Q: The target is a helix-turn-helix type 11 domain-containing protein from Cytophagales: MSKAMGGLKYFERTKYLLELIEKERTGRPRELAHKLNVSERTIYRIIEELRIHSTNEITFSEEKKSYIFK

The starting nanobody, numbered sequentially along its chain, is: EVQLLESGGGEVQPGGSLRLSCAASGFTLSDNFMSWYRQAPGKQREWVSTIWGKYWKTYAESVKGRFTISRDNAKNTLYLQMSSLRAEDTAVYYCAKDRVVFDGGLVIVPEYWGQGTLVTVKP

Predicted structure:
């Protein structure tokens, strides 16, 4: 029960983050940490994992104040 | 009811190409992480590729640069374009609806799969 519920929560968080990157509305890491209710360190870890696996580059845009797919 | 139906398998020469299809029903393909897996004779099923959204696609190292995952949301259909095929690509290929979670690392967890389609690359 709790493991399945925890896995589901992490699934929704990853999906939500990818949606925000696609829409170019993540905000800066601190803001994104707040939106996802995780630490800023966790944001850096998740982004790195997504970047490793993504065929498109994930970069932070100062202009848009967001992570984006390049 | 969730259903996944793979097609497009067959025999092909080394260096050849095939396009696999997976028709999904009972859910909206574009709202989900979708994957391809394969199982070679005598081996465990292995992950091949996953897609989410327009831009997030990821591949096993053994197929990078040769395989392309894509989808057609209007047809609710997932594709795997395979090129530069090798004997070691011979396997039954499965379409899957996955969950992707972050738990110390990125973890892909298959939820539903199809019956599979056989790809044979001749020696």
């Amino acid at each position: 029960m709790s493991k399945a519920m925890g896995g589901l929560k992490y699934f929704e968080r990853t999906k939500y983050l990818l949606e925000l990157i696609e829409k170019e509305r993540t905000g800066r890491p601190r803001e994104l940490a707040h939106k996802l209710n995780v630490s800023e360190r966790t944001i850096y870890r998740i982004i790195e994992e997504l970047r490793i696996h993504s065929t498109n580059e994930i970069t932070f845009s100062e202009e848009k104040k967001s992570y984006i797919f390049k | 009811e969730v259903q996944l139906l793979e097609s497009g398998g067959g025999e092909v020469q080394p260096g050849g190409s095939l396009r696999l299809s997976c028709a999904a029903s009972g859910f909206t393909l574009s709202d989900n992480f979708m994957s391809w897996y394969r199982q070679a004779p005598g081996k465990q099923r292995e992950w091949v590729s996953t897609i989410w959204g327009k831009y997030w696609k990821t591949y096993a190292e053994s197929v990078k640069g040769r395989f392309t995952i894509s989808r057609d949301n209007a047809k609710n259909t997932l594709y795997l374009q395979m090129s530069s095929l090798r004997a070691e690509d011979t396997a039954v290929y499965y379409c899957a609806k996955d969950r992707v979670v972050f738990d110390g690392g990125l973890v892909i967890v298959p939820e539903y799969w199809g019956q599979g389609t056989l790809v044979t690359v001749k020696p």

A: All structures and outcomes here are computed predictions, with nothing measured in a lab.

Q: What does D31W/W56Y do to the starting design?

A: The modelled interface deteriorates. Originally, the binder's Asp31 in CDR1 hydrogen-bonds through its backbone to target Lys15. Its Trp56 in CDR2 lies against target Leu18, Leu50, His53, Ser54 and Phe69, and hydrogen-bonds to the Leu50 backbone. The variant has no reliable pose, and neither replacement can be blamed alone.

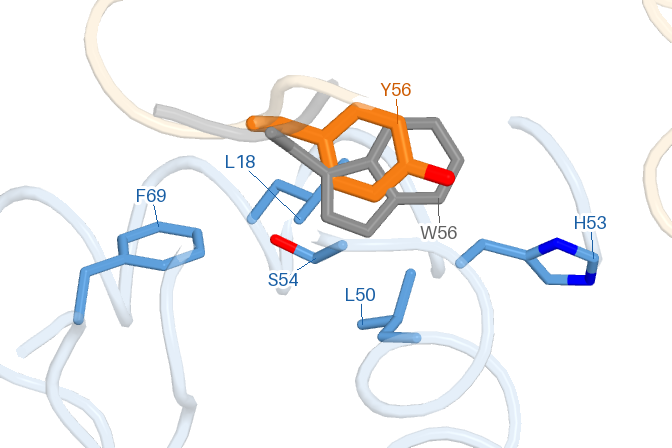
W56Y beside target Leu18, Leu50, His53 and Phe69, with the old side chain gray, the new one orange and target residues blue. Throughout, dashed lines are the polar contacts of just the one model drawn; some don't hold up in repeat predictions, and the text doesn't count them.

Q: How does W52Y/T58S fare?

A: Predicted affinity rises, and this becomes the baseline. In CDR2, Tyr52 keeps tryptophan's packing against target Lys15, Leu18 and Glu19 and adds a hydrogen bond to Glu19, whose carboxylate suits a hydroxyl partner. Binder Ser58 still rests on target His53 and bonds to its backbone, though the bond to its side chain goes. Binder Asn32 gains a hydrogen bond to target Lys15, and binder Phe33 now meets target Thr14. The tyrosine may drive the gain, but this round cannot separate the replacements.

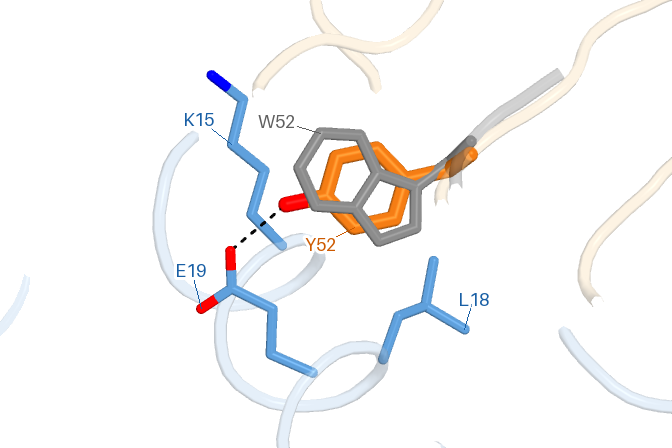
W52Y with target Lys15, Leu18 and Glu19.

Q: What about K57R on that baseline?

A: Predicted affinity holds about level, so lysine stays. Binder Lys57 pairs backbone to backbone with target Thr55, whereas arginine only grazes target His53, Ser54 and Thr55. Binder Phe102 in CDR3 picks up contact with target Thr42, which may compensate.

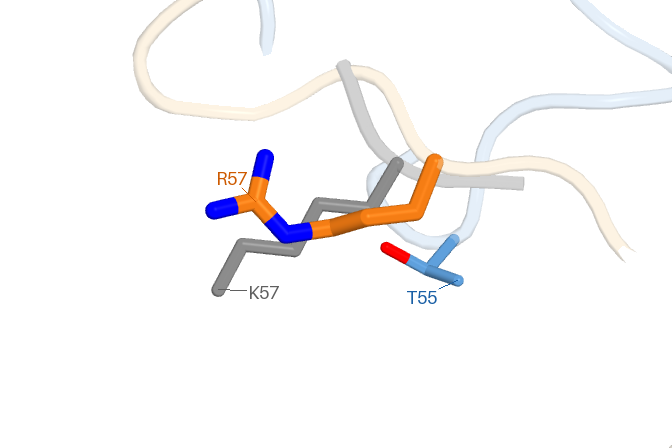
K57R beside target Thr55.

Q: And W56R?

A: The modelled interface deteriorates sharply. Binder Trp56 fills a largely nonpolar site around target Leu18, Leu50 and Phe69, and with arginine no dependable pose emerges. A flexible, charged chain probably substitutes poorly for an aromatic ring there.

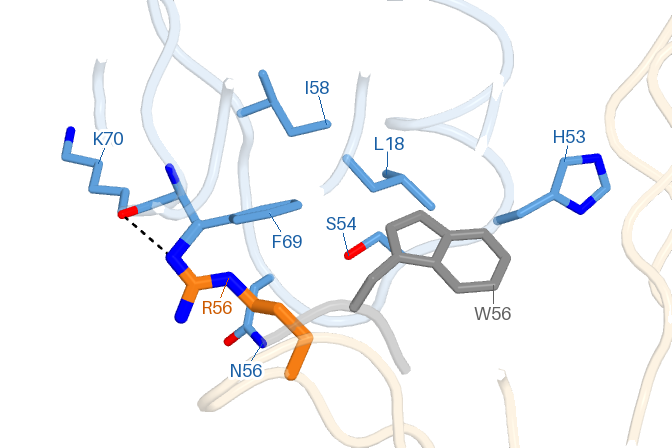
W56R with target Leu18, His53, Ser54 and Phe69.

Q: What happens with D31K/Y52W?

A: Predicted affinity falls steeply. In the baseline, binder Asp31 and Tyr52 hydrogen-bond to target Lys15 and Glu19 respectively; the variant cannot be placed with confidence. The starting design accommodates Trp52, so repulsion between binder Lys31 and target Lys15 is plausible, though not isolated here.

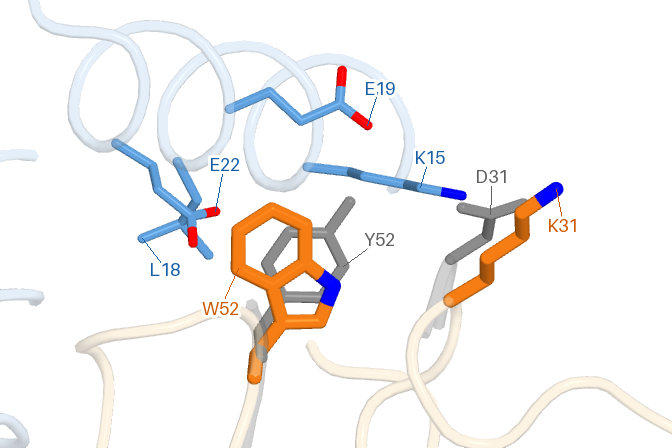
D31K/Y52W with target Lys15, Leu18, Glu19 and Glu22.

Q: What does S58T do?

A: The modelled interface is essentially unchanged, and serine is kept. Either residue leans on target His53 and bonds to its backbone, although with threonine, binder Lys54 loses its backbone hydrogen bond to target Glu22. The tie suggests that W52Y accounts for most of the earlier gain.

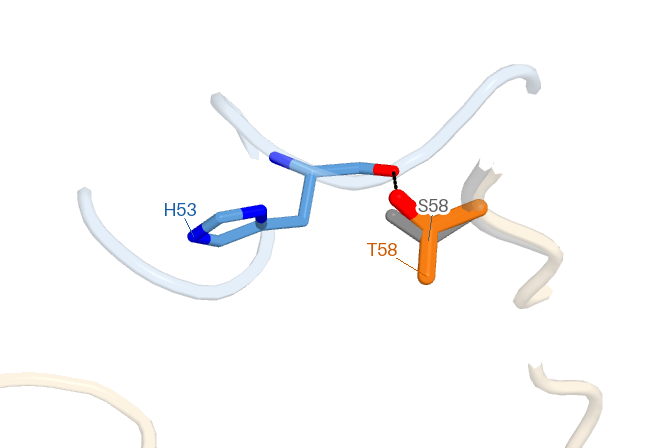
S58T beside target His53.

Q: How about Y55D?

A: Predicted affinity falls a long way. Tyr55 in CDR2 sits against target Glu22, Asn56 and Phe69, while the aspartate variant finds no clear pose. Aspartate removes the ring and would bring negative charge near Glu22, and either could hurt.

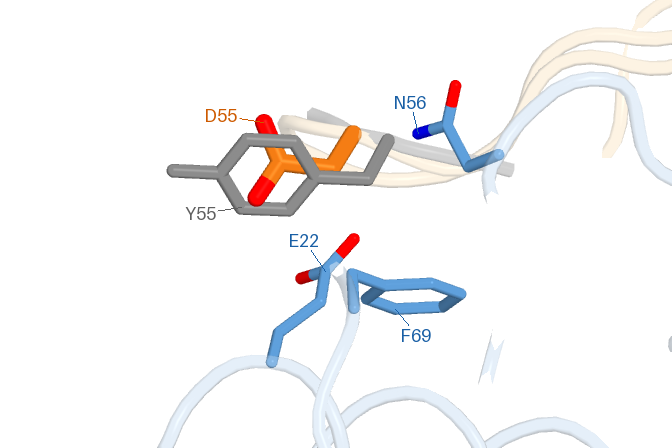
Y55D with target Glu22, Asn56 and Phe69.

Q: And Y55A at the same position?

A: The modelled interface again deteriorates badly, leaving no trustworthy pose. Alanine is uncharged, so repulsion cannot explain both results. Losing the large side chain against target Glu22, Asn56 and Phe69 is the likelier common cause.

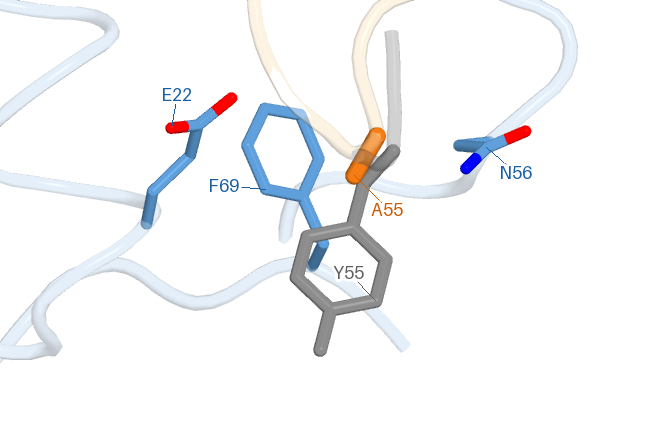
Y55A with target Glu22, Asn56 and Phe69.

Q: What comes of Y52N/G104S?

A: There is a large fall in predicted affinity. The pose is uncertain, but asparagine seems too small to cover target Lys15, Leu18 and Glu19 as binder Tyr52 does. Gly104 in CDR3 has no consistent target contact, yet serine could alter that loop's shape, so either replacement may contribute.

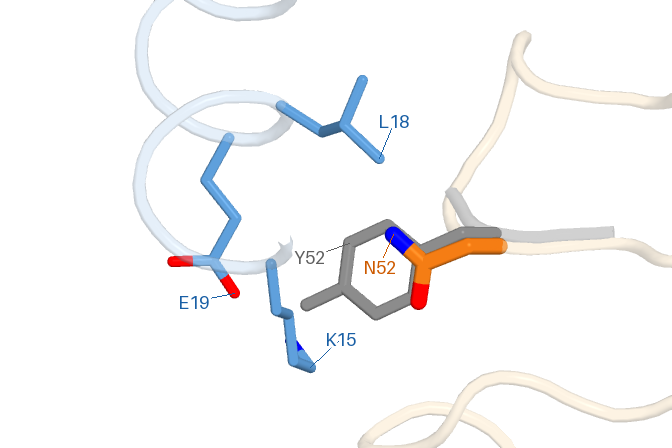
Y52N with target Lys15, Leu18 and Glu19.

Q: And of Y52L/D103I?

A: The modelled interface deteriorates severely, with no settled pose. Leucine is hydrophobic but lacks the flat ring of binder Tyr52 and cannot make its hydrogen bond to target Glu19. Asp103 in CDR3 only brushes target Tyr10, though its replacement could matter too.

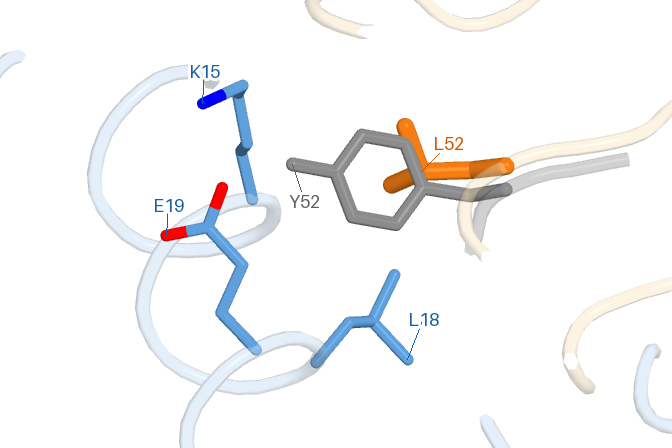
Y52L with target Lys15, Leu18 and Glu19.

Q: How does Y55V/K57R compare with the baseline?

A: Predicted affinity falls. Binder Val55 still reaches target Asn56 and Phe69 but loses Glu22, while binder Arg57 keeps the backbone pairing with target Thr55. In CDR1, Asn32 loses its bond to target Lys15, and Phe33 its contact with target Thr14. Since K57R alone is neutral on this baseline, valine is the likelier cause, apparently replacing only part of the ring's surface.

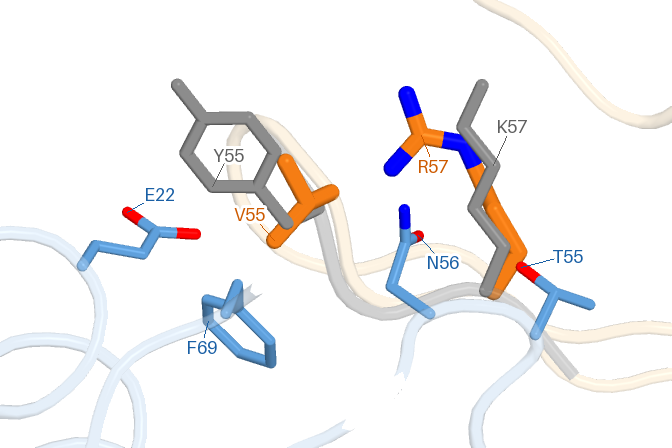
Y55V/K57R with target Glu22, Thr55, Asn56 and Phe69.

Q: What is the effect of G53Y?

A: The modelled interface deteriorates greatly. Gly53 in CDR2 makes only glancing contact with target Glu22, and the tyrosine variant has no credible placement. There may be no room for a ring, or the loop may need glycine's backbone flexibility.

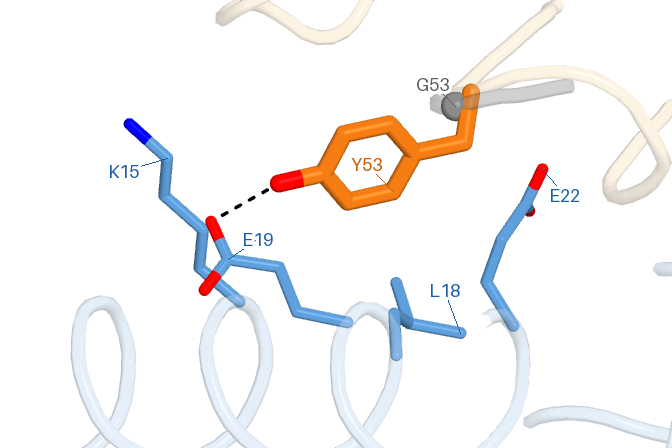
G53Y with target Lys15, Leu18, Glu19 and Glu22.

Q: And W56F?

A: The modelled interface improves, and Phe56 joins the baseline. It keeps contact with target Leu18, Leu50, His53 and Ser54, giving up Phe69 and tryptophan's hydrogen bond to the Leu50 backbone. Next door, binder Tyr55 trades packing against target Asn56 for a backbone hydrogen bond to it. A compact, wholly nonpolar ring may let the loop settle better, and tryptophan's hydrogen bond appears dispensable.

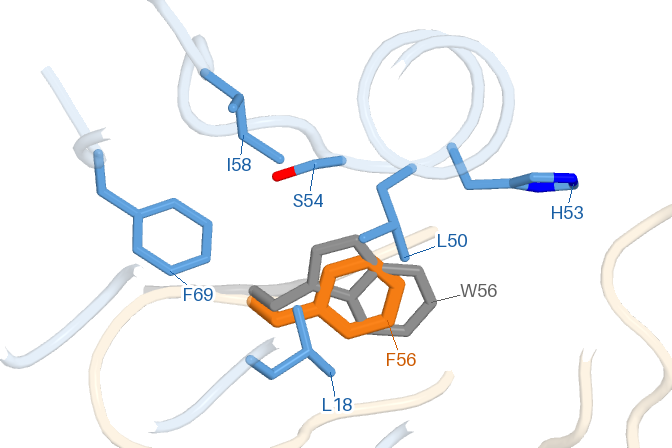
W56F with target Leu18, Leu50, His53, Ser54 and Phe69.

Q: What does K57R do in this setting?

A: This time predicted affinity rises, so arginine is carried forward. Both residues make the same backbone hydrogen bonds to target Thr55, and binder Phe56 loses contact with target Leu50, so the contacts do not explain the gain. A replacement's effect can evidently depend on its neighbours.

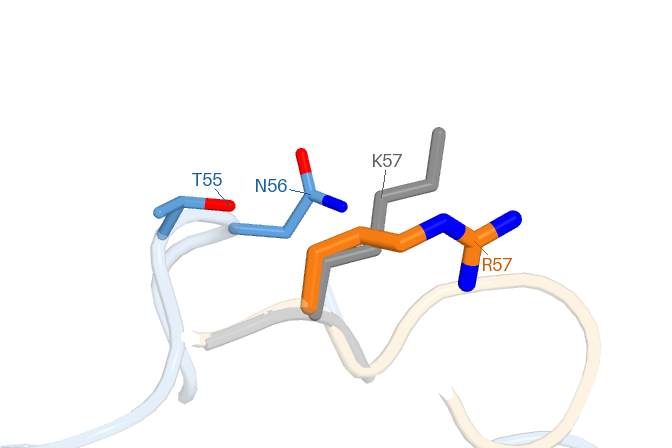
K57R beside target Thr55 and Asn56.

Q: How does D31Q/S58Y turn out?

A: Predicted affinity falls sharply, and no reliable pose remains. In this baseline, binder Ser58 hydrogen-bonds to both the backbone and side chain of target His53, a close fit that tyrosine might crowd. Binder Asp31 bonds to target Lys15 through its backbone, which glutamine could also do in principle, but the effects are not separated.

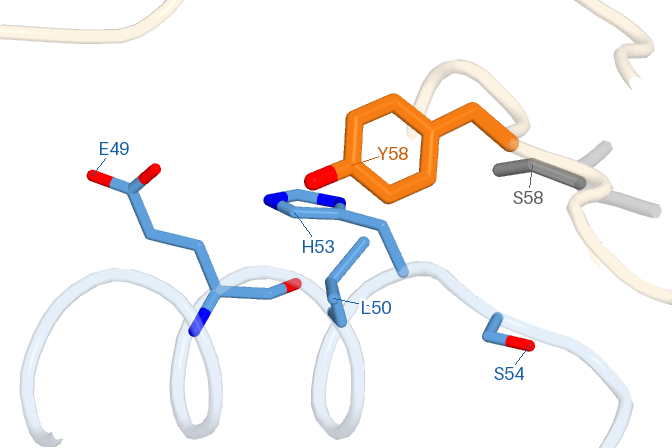
S58Y with target Glu49, Leu50, His53 and Ser54.

Q: What about N32F/F56K?

A: The modelled interface deteriorates drastically, with the binder's position unresolved. Phenylalanine cannot reproduce the side-chain hydrogen bond from binder Asn32 to target Lys15. Lysine puts a charge where binder Phe56 meets target Leu18, His53 and Ser54. That echoes W56R, although both replacements may do harm.

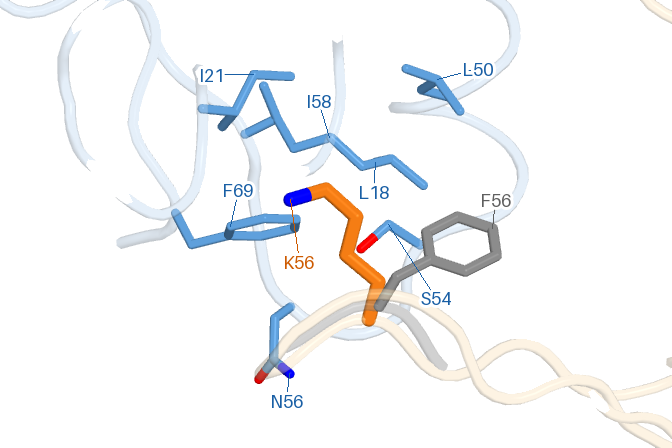
F56K, laid onto the earlier design's pose, with target Leu18, Leu50, Ser54 and Phe69.

Q: And F33D?

A: Predicted affinity falls heavily. Phe33 in CDR1 covers Thr14, Lys15 and Leu18 on a target helix, and the aspartate variant yields no convincing pose. Despite the nearby positive charge, this patch seems to favor a broad nonpolar surface over a small acid.

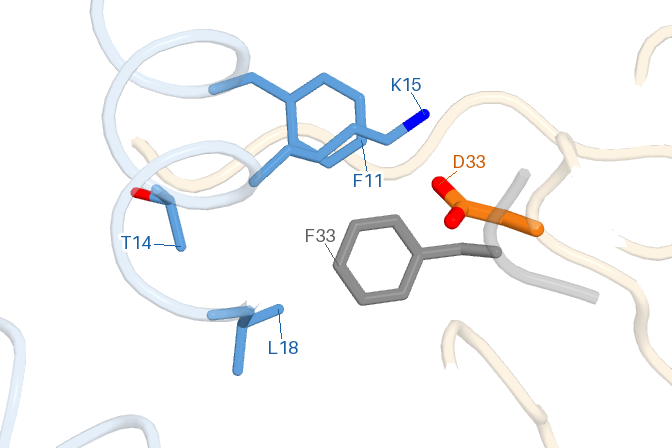
F33D with target Phe11, Thr14, Lys15 and Leu18.

Q: What happens with Y55R/F102Y?

A: The modelled interface deteriorates markedly. Binder Arg55 keeps tyrosine's contacts with target Glu22, Asn56 and Phe69 and adds a backbone hydrogen bond to Glu22. In CDR3, Phe102 lies against target Arg45, Ile46 and Glu49 and bonds through its backbone to target Tyr10, whereas Tyr102 merely rests on Tyr10. Binder Phe33 and Val100 gain contact with target Phe11, but binder Asn32 and Ser58 lose hydrogen bonds to target Lys15 and His53, and binder Lys54 stops packing against target Glu22. Leaving the patch around target Ile46 may be costly, though neither replacement is tested alone.

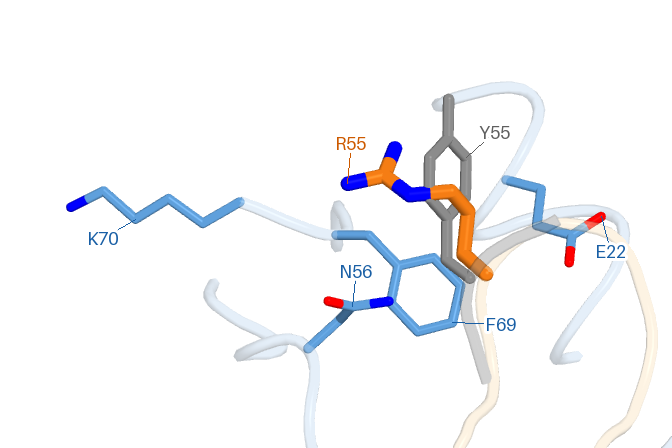
Y55R with target Glu22, Asn56, Phe69 and Lys70.

Q: How does D98T fare?

A: Predicted affinity rises, and Thr98 enters the baseline. Neither aspartate nor threonine at this CDR3 position touches the target consistently, so direct contacts offer no explanation. An effect on the loop's shape is possible.

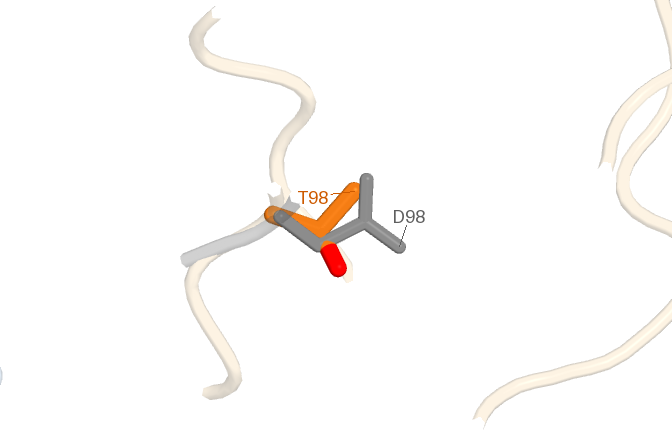
D98T, with no target residue close enough to be drawn.

Q: Which design is best overall?

A: The one carrying W52Y/W56F/K57R/T58S/D98T, which has a confidently modelled interface and a predicted affinity far above the starting design's: EVQLLESGGGEVQPGGSLRLSCAASGFTLSDNFMSWYRQAPGKQREWVSTIYGKYFRSYAESVKGRFTISRDNAKNTLYLQMSSLRAEDTAVYYCAKTRVVFDGGLVIVPEYWGQGTLVTVKP

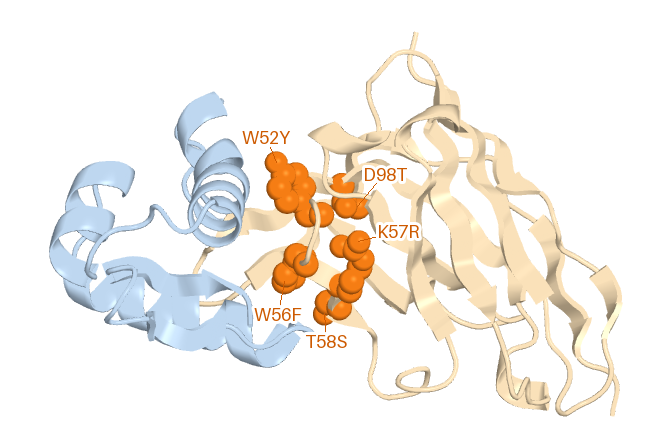
The whole final complex, with the target pale blue, the binder pale orange and side chains that differ from the start as orange spheres.

Q: What does this target want from a binder?

A: The predictions favor aromatic rings over the target's helical surface around Leu18: binder Phe33, Tyr52 with its hydrogen bond to target Glu19, and Phe56 in preference to tryptophan. They also favor binder Tyr55 against target Glu22 and Phe69, glycine at binder position 53, and serine or threonine at 58 beside target His53. Binder position 57 pairs with target Thr55 through its backbone, with arginine preferred once Phe56 is present.

In CDR3, the favored design sets Arg99, Val100 and Val101 along the target's Tyr10, Phe11 and Thr14 patch. Its Phe102 meets target Arg45, Ile46 and Glu49, its Leu106 meets target Glu49, Leu50 and His53, and its Thr98 seems to help indirectly.

On the binder, the predictions argue against aspartate at 33, positive charge at 56, small side chains at 55 and bulk at 53. Nonaromatic residues at 52, a large ring at 58 and changes at 31 or 102 also look unfavorable, though that evidence comes only from paired replacements.